# A nanobody against a Clostridiaceae PqqD family protein

The binder covers a surface of this PqqD family protein from Clostridiaceae where a strand runs beside a hydrophobic pocket between helices, with acidic side chains around the rim. Every structure and binding outcome here is a computational prediction, not a measured result.

Target sequence: MEVFSMVRNVYKRNILYRIRKLDNRNILFGPSHCLELNELALLIWNNLNGENNTEYLINLIQSQYEEIDKETIEKDILDFIEGLADKNIINACV

Starting nanobody (VHH, 114 residues): DVQLQESGGGLVQAGGSLRLSCAASGSSFPKYMVGWWRQAPGKEREFVARISRGKKTKLADSVKGRFTISIDSAENTLALQMNRLKPEDTAVYYCFAGKFLIYWGQGTQVTVSS

Predicted starting complex, target first:
Amino acid sequence: MEVFSMVRNVYKRNILYRIRKLDNRNILFGPSHCLELNELALLIWNNLNGENNTEYLINLIQSQYEEIDKETIEKDILDFIEGLADKNIINACV
Amino acid sequence: DVQLQESGGGLVQAGGSLRLSCAASGSSFPKYMVGWWRQAPGKEREFVARISRGKKTKLADSVKGRFTISIDSAENTLALQMNRLKPEDTAVYYCFAGKFLIYWGQGTQVTVSS
Repeated sequence: MEVFSMVRNVYKRNILYRIRKLDNRNILFGPSHCLELNELALLIWNNLNGENNTEYLINLIQSQYEEIDKETIEKDILDFIEGLADKNIINACV
Repeated sequence: DVQLQESGGGLVQAGGSLRLSCAASGSSFPKYMVGWWRQAPGKEREFVARISRGKKTKLADSVKGRFTISIDSAENTLALQMNRLKPEDTAVYYCFAGKFLIYWGQGTQVTVSS
């Protein structure tokens, strides 16, 4: 088990960012950014609670799309999460 | 960045058929989740149909049995076949696509006259 990587891959939502439903669309809204999330992204967002590591999130999404290989899902989720972290929409937990 | 372009909208009589198309440009079609929403005047945008990467489809109850969604990977094109159209189907139809963030097309008007 890769215990040290699990600590480095845990993220928590920045409290200044919130989901706002507008015209049946899910808008992630905050001081510097406004992003429209699809169903998959909303599921990830709701699980970015400072307790779930990235592997948990990958497995969660994989169960929704069993026909997609885990390596592809892993890469795409990591890119999405890193993008959120780079914008300070989520924060790494130490 | 994906740009989506709808086509195939127009005026049709009740009971008729239309086929909408949505093409992606600039990059490969983001196939995690693609589909169609529509918006009638004065109403919120509502879900119509989606197809996911595993080729599982979902349709809104109001269009089941009448609409069919498909994707042609070779042509990088999403389609919505609309049969037995009703005046209540009158709306601007929006194509959407994305892995996690949603990209929308410009919309195409469908008008169903009685």

Numbering is sequential along each chain rather than by an antibody scheme. Target residues are always labelled as such, and all others belong to the binder. Each round applies its swaps to the reference, the best design up to that point.

## Round 1: G54K/L101P

G54 in CDR2 only grazes target E67, while L101 in CDR3 rests on target L35. The calculation strongly disfavors the pair, and the starting design remains the reference.

The variant has no reliable pose from which to read contacts. Proline restricts the backbone and may distort the stretch between F100 and I102, which hydrogen-bond to the target's main chain.

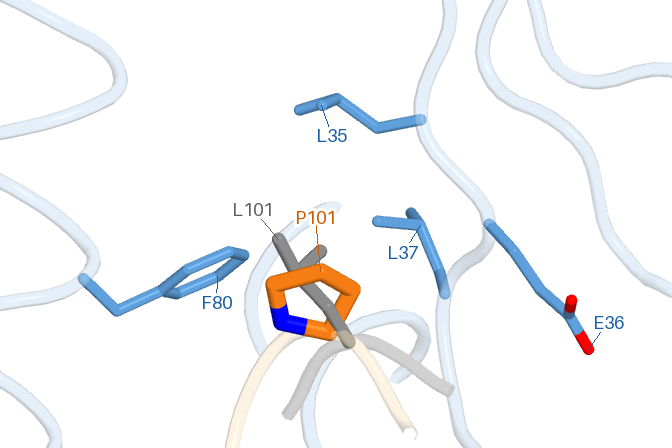
L101P beside target L35, E36, L37 and F80, with the old side chain in gray, the new one in orange and target residues in blue. The close-ups each come from a single predicted structure, whose polar contacts are dashed; the text goes by what most predictions agree on, which may be fewer bonds.

## Round 2: Y32K/F100N

Y32 in CDR1 touches target I68 and hydrogen-bonds to target D76. F100 in CDR3 fills the pocket lined by target L40, A41, I44, D76, I77 and F80, and its backbone pairs with target N38. Computed binding goes down sharply, so neither swap is kept.

The model cannot place this variant with confidence. A small polar amide is probably a poor filler for a largely hydrophobic cavity, though losing the tyrosine may also matter.

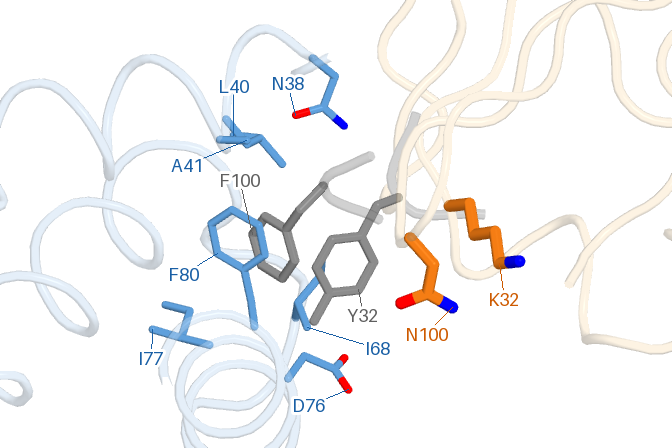
Y32K/F100N laid onto the reference pose, near target N38, L40, I68, D76 and F80.

## Round 3: S52L/G54N/I102Y

In CDR2, S52 contacts target Y65 and G54 brushes target E67. I102 in CDR3 lies along target E36, L37 and N38, sharing a backbone hydrogen bond with the first of these. This variant is expected to be a much weaker binder and is dropped.

No dependable complex emerges. Tyrosine may be too bulky to lie against the strand, but the CDR2 swaps could also be responsible.

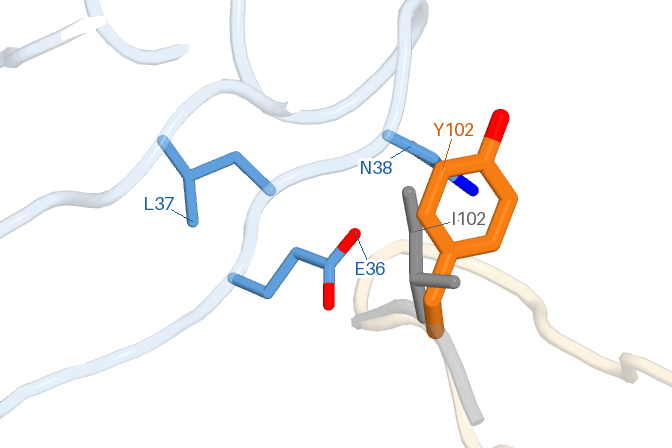
I102Y alongside target E36, L37 and N38.

## Round 4: S52P/L101H

The swaps replace S52, which touches target Y65, and L101, which touches target L35. Predicted binding is greatly reduced, and the reference stands.

The binder's placement is uncertain. Histidine offers a more polar surface to the target's leucine, and proline could reshape CDR2.

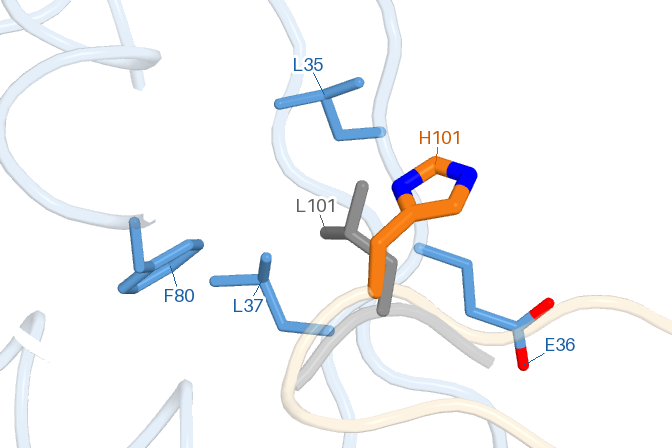
L101H near target L35, E36, L37 and F80.

## Round 5: R53Y/F100L/L101M

R53 in CDR2 leans on target I68, F100 occupies the pocket, and L101 covers target L35. Together the swaps are predicted to weaken binding and are set aside.

There is no trustworthy pose, although both CDR3 positions stay hydrophobic. Shape may matter as well as hydrophobicity, or the cost may lie in removing an arginine near the acidic rim.

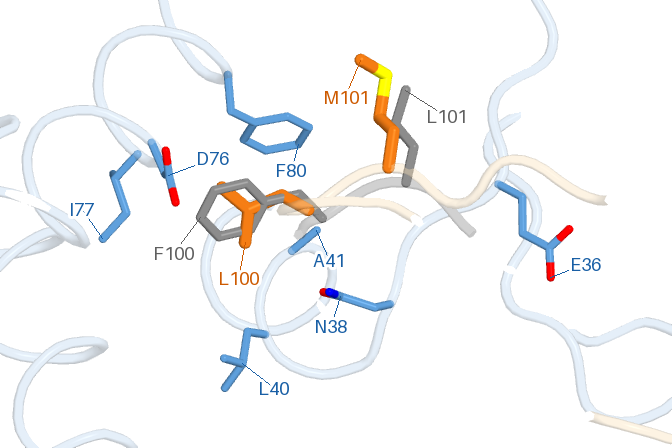
F100L/L101M with target E36, N38, L40, I77 and F80.

## Round 6: G54Y/F100N

G54 sits at the fringe by target E67, and F100 is buried among the target's helices. The combination is heavily disfavored by the calculation and goes no further.

The model finds no convincing arrangement. F100N now accompanies a large drop with two different partners, which suggests that the pocket is unsuited to asparagine.

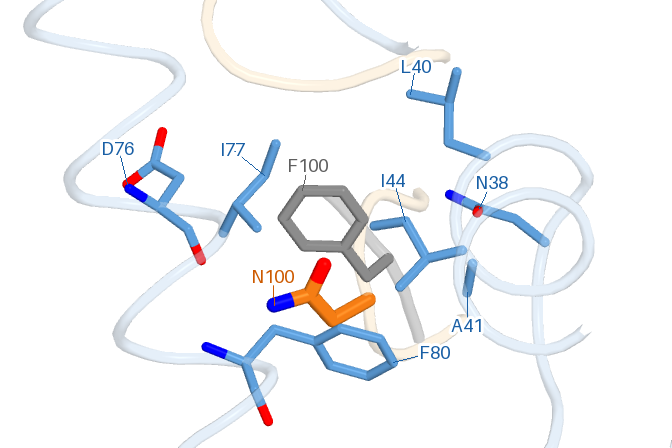
F100N laid onto the reference pose, among target N38, L40, I44, I77 and F80.

## Round 7: Y32W/G98Y/F100L

Y32 contacts target I68 and D76, G98 in CDR3 just reaches target N38, and F100 fills the pocket. Computed binding falls steeply, leaving the starting design as the reference.

The pose is unresolved. Larger rings at 32 and 98 may crowd the interface, and branched leucine may fill the pocket less well than phenylalanine.

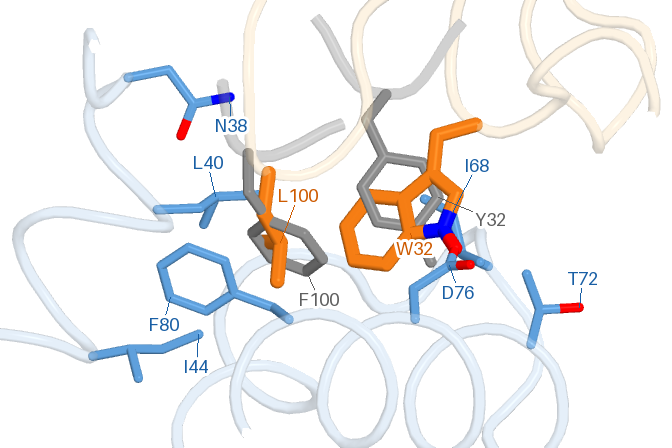
Y32W/F100L near target L40, I44, I68, D76 and F80.

## Round 8: P30T/S52D/F100M

P30 in CDR1 has no lasting target contact, S52 touches target Y65, and F100 sits in the pocket. Predicted binding is improved, and this variant becomes the reference.

M100 keeps the same pocket contacts and the backbone bond to target N38, plausibly because its long, flexible side chain adapts to the cavity. Neither T30 nor D52 steadily touches the target.

The pose shifts, with R53 forming a salt bridge to target D76 and K99 one to target D79. Y32 lets go of target D76, and framework W37 leaves target N24. The new charge pairs may explain the gain, but no single swap can be credited.

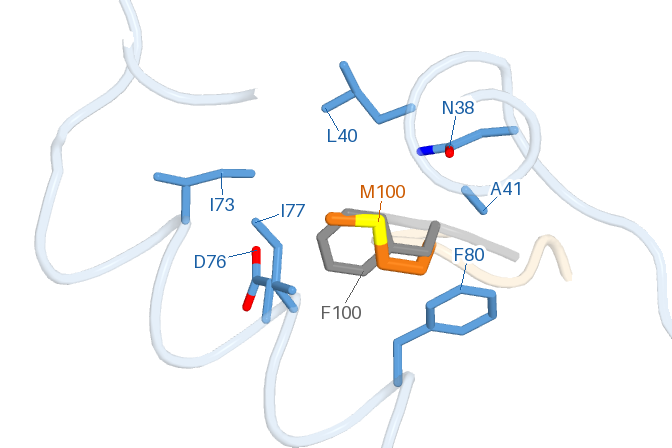
F100M among target N38, L40, A41, I73, D76, I77 and F80.

## Round 9: G54R/L101I

In the shifted pose, G54 has no steady partner and L101 touches target L35 and F80. The calculation favors the pair, and both swaps join the reference.

I101 meets the same target residues, and R54 makes no persistent contact, so the contacts do not explain the gain. Isoleucine's preference for an extended backbone could help, as could extra positive charge near an acidic surface.

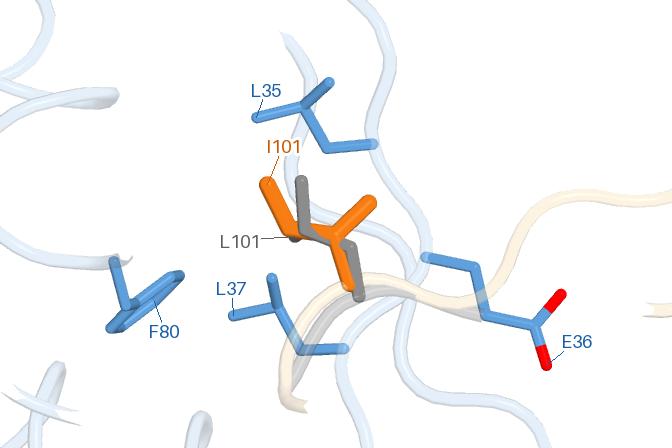
L101I beside target L35, E36, L37 and F80.

## Round 10: D52S/M100F

D52 has no stable contact with the target, while M100 fills the pocket. With both returned to their starting residues, predicted binding is essentially unchanged, and the round 9 design stays the reference.

F100 additionally reaches target I73, and R54 hydrogen-bonds to the backbone of target E67. K99 trades its salt bridge with target D79 for one with target D76. Meanwhile, D1 loses a salt bridge to target K87 and I101 leaves target L35. These gains and losses may cancel, and the pocket appears to accept either methionine or phenylalanine.

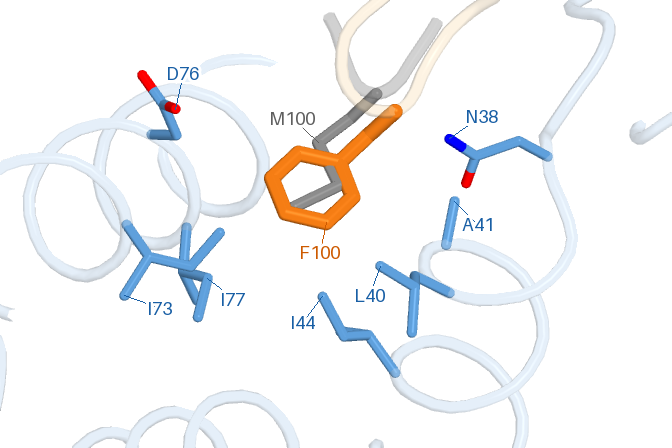
M100F among target N38, L40, A41, I44, I73, D76 and I77.

## Round 11: G98D/M100F

G98 makes no regular contact in the reference, and M100 holds the pocket. The swaps are predicted to strengthen binding, and both are carried forward.

D98 rests against target N38 and hydrogen-bonds to it, a natural pairing of carboxylate and amide. F100 again extends to target I73, and I102 gains contact with target L37. K99 gives up its bonds to target N38 and D79, and I101 loses target L35.

Since M100F brings no net gain in round 10, D98 is the likelier contributor, although neither round isolates a swap.

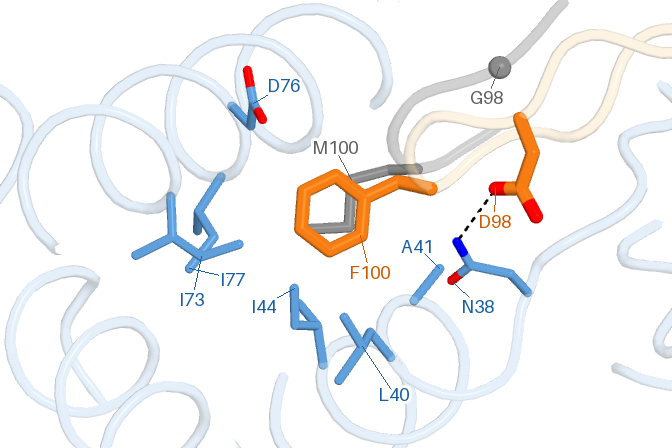
G98D/M100F with target N38, L40, A41, I44, I73, D76 and I77.

## Round 12: D98G/K99R/I101W

In CDR3, D98 bonds to target N38, K99 lies against target D76, and I101 touches target F80. The result is expected to be a far weaker binder and is discarded.

No credible pose is available. Earlier references bind in the model with glycine at 98, so losing D98 seems insufficient as an explanation. Bulky tryptophan at 101 is a plausible further cause.

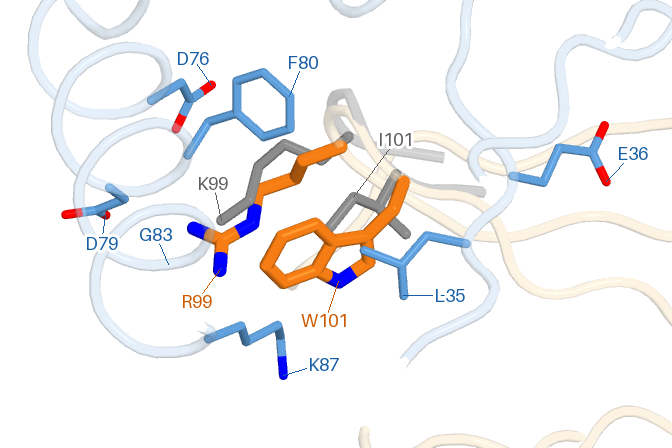
K99R/I101W near target L35, E36, D76, D79 and F80.

## Round 13: K99L/F100A/I101R

K99 touches target D76, F100 fills the pocket, and I101 meets target F80. Computed binding goes down by a wide margin, and the round 11 design remains the reference.

The model does not settle on a complex. Alanine would leave the pocket mostly empty, and arginine would put a charge beside a hydrophobic patch.

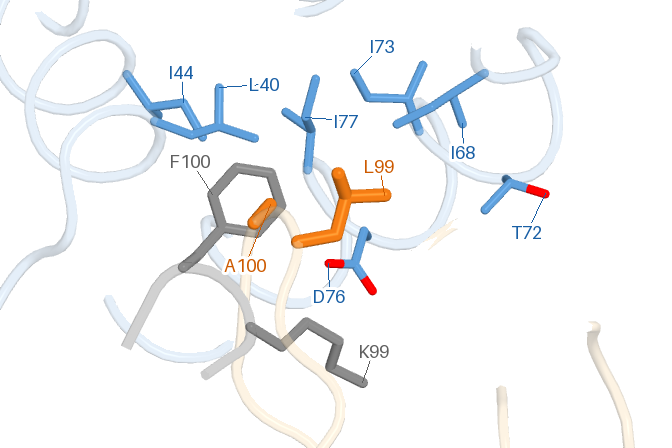
K99L/F100A near target L40, I44, I73, D76 and I77.

## Round 14: M33L/K99L

M33 in CDR1 touches target E39 in the starting design but now has no steady partner. K99 rests on target D76. The calculation shows no clear preference, so the reference is retained.

L99 still contacts target D76, and L33 stays off the target. A positive charge at 99 thus appears dispensable here, which points to F100A or I101R as the source of the drop in round 13.

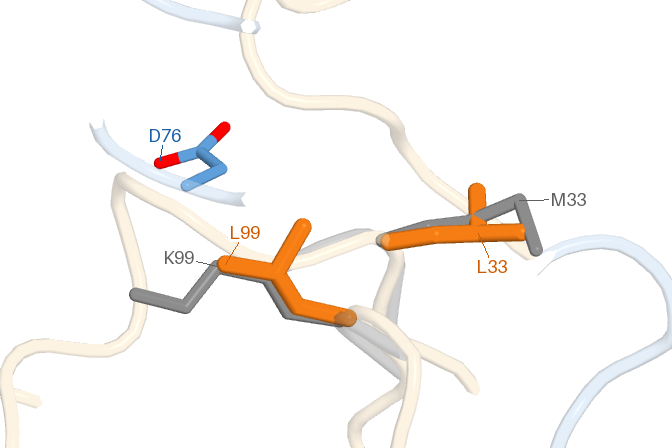
M33L/K99L with target D76.

## Round 15: D98Q/F100I/I101P

D98 hydrogen-bonds to target N38, F100 is in the pocket, and I101 lies on target F80. These swaps are predicted to weaken binding severely, and none is adopted.

The binding geometry is undetermined. Proline at 101 accompanies a large loss, as in round 1, and isoleucine may be too short and branched for the pocket.

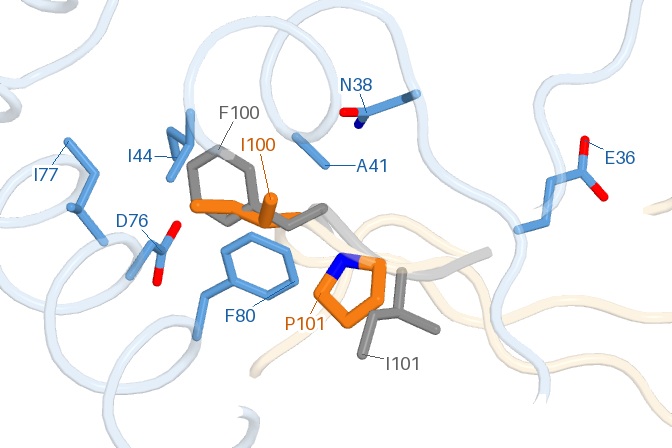
F100I/I101P near target E36, N38, I44, I77 and F80.

## Round 16: F29L/M33L

Neither F29 nor M33, both in CDR1, consistently touches the target. Predicted binding stays about level, and the reference does not change.

Neither leucine makes a steady contact, which probably accounts for the flat result. Elsewhere, R53 picks up target I68, while D52 comes near the like charge of target E67.

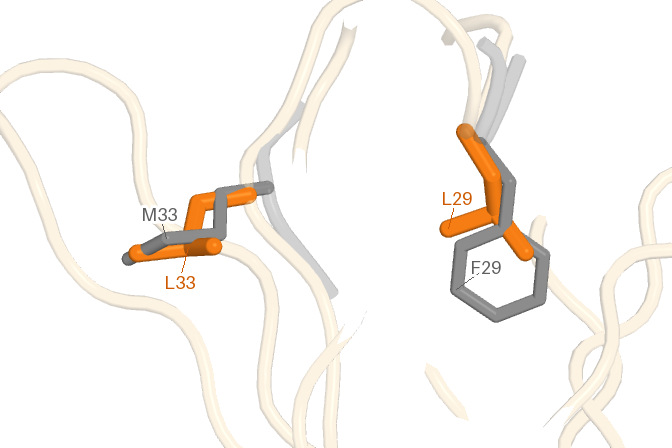
F29L/M33L, with no target residue close enough to be drawn.

## The final design

The best design comes from round 11 and differs from the start by P30T/S52D/G54R/G98D/L101I. It is expected to be a much stronger binder than the start, and its interface is modelled with confidence.

Final sequence: DVQLQESGGGLVQAGGSLRLSCAASGSSFTKYMVGWWRQAPGKEREFVARIDRRKKTKLADSVKGRFTISIDSAENTLALQMNRLKPEDTAVYYCFADKFIIYWGQGTQVTVSS

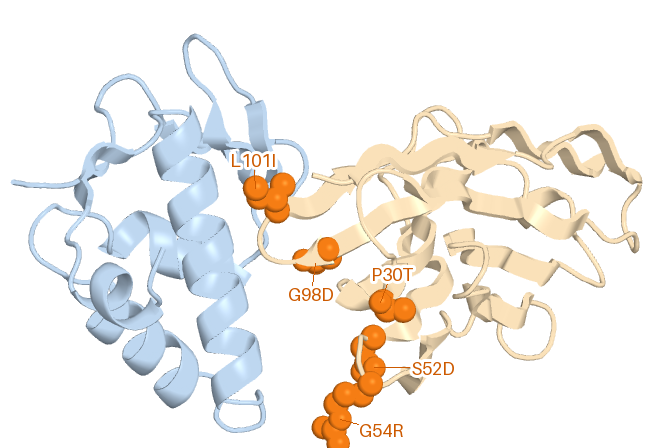
The whole final complex, with the target in pale blue, the binder in pale orange and side chains that differ from the start as orange spheres.

## What this target wants from a binder

The predictions favor an interface carried by CDR3. Position 100 calls for phenylalanine or methionine in the pocket formed by target L40, A41, I44, I73, D76, I77 and F80. The backbones of 100 and 102 pair with target N38 and E36, respectively. Isoleucine or leucine at 101 covers target F80, and isoleucine at 102 lies along the strand.

Around this core, the favored design places D98 against target N38, R53 in a salt bridge with target D76, and framework W104 in a hydrogen bond with target E36. Position 99 tolerates lysine or leucine, and leucine at 29 and 33 makes little predicted difference.

The calculations argue against small, polar or branched aliphatic residues at 100, and against proline, charge or bulky rings at 101. Methionine at 101 and tyrosine at 98 or 102 also appear only in disfavored variants. Every round combines swaps, so these cautions are inferences from patterns rather than isolated effects.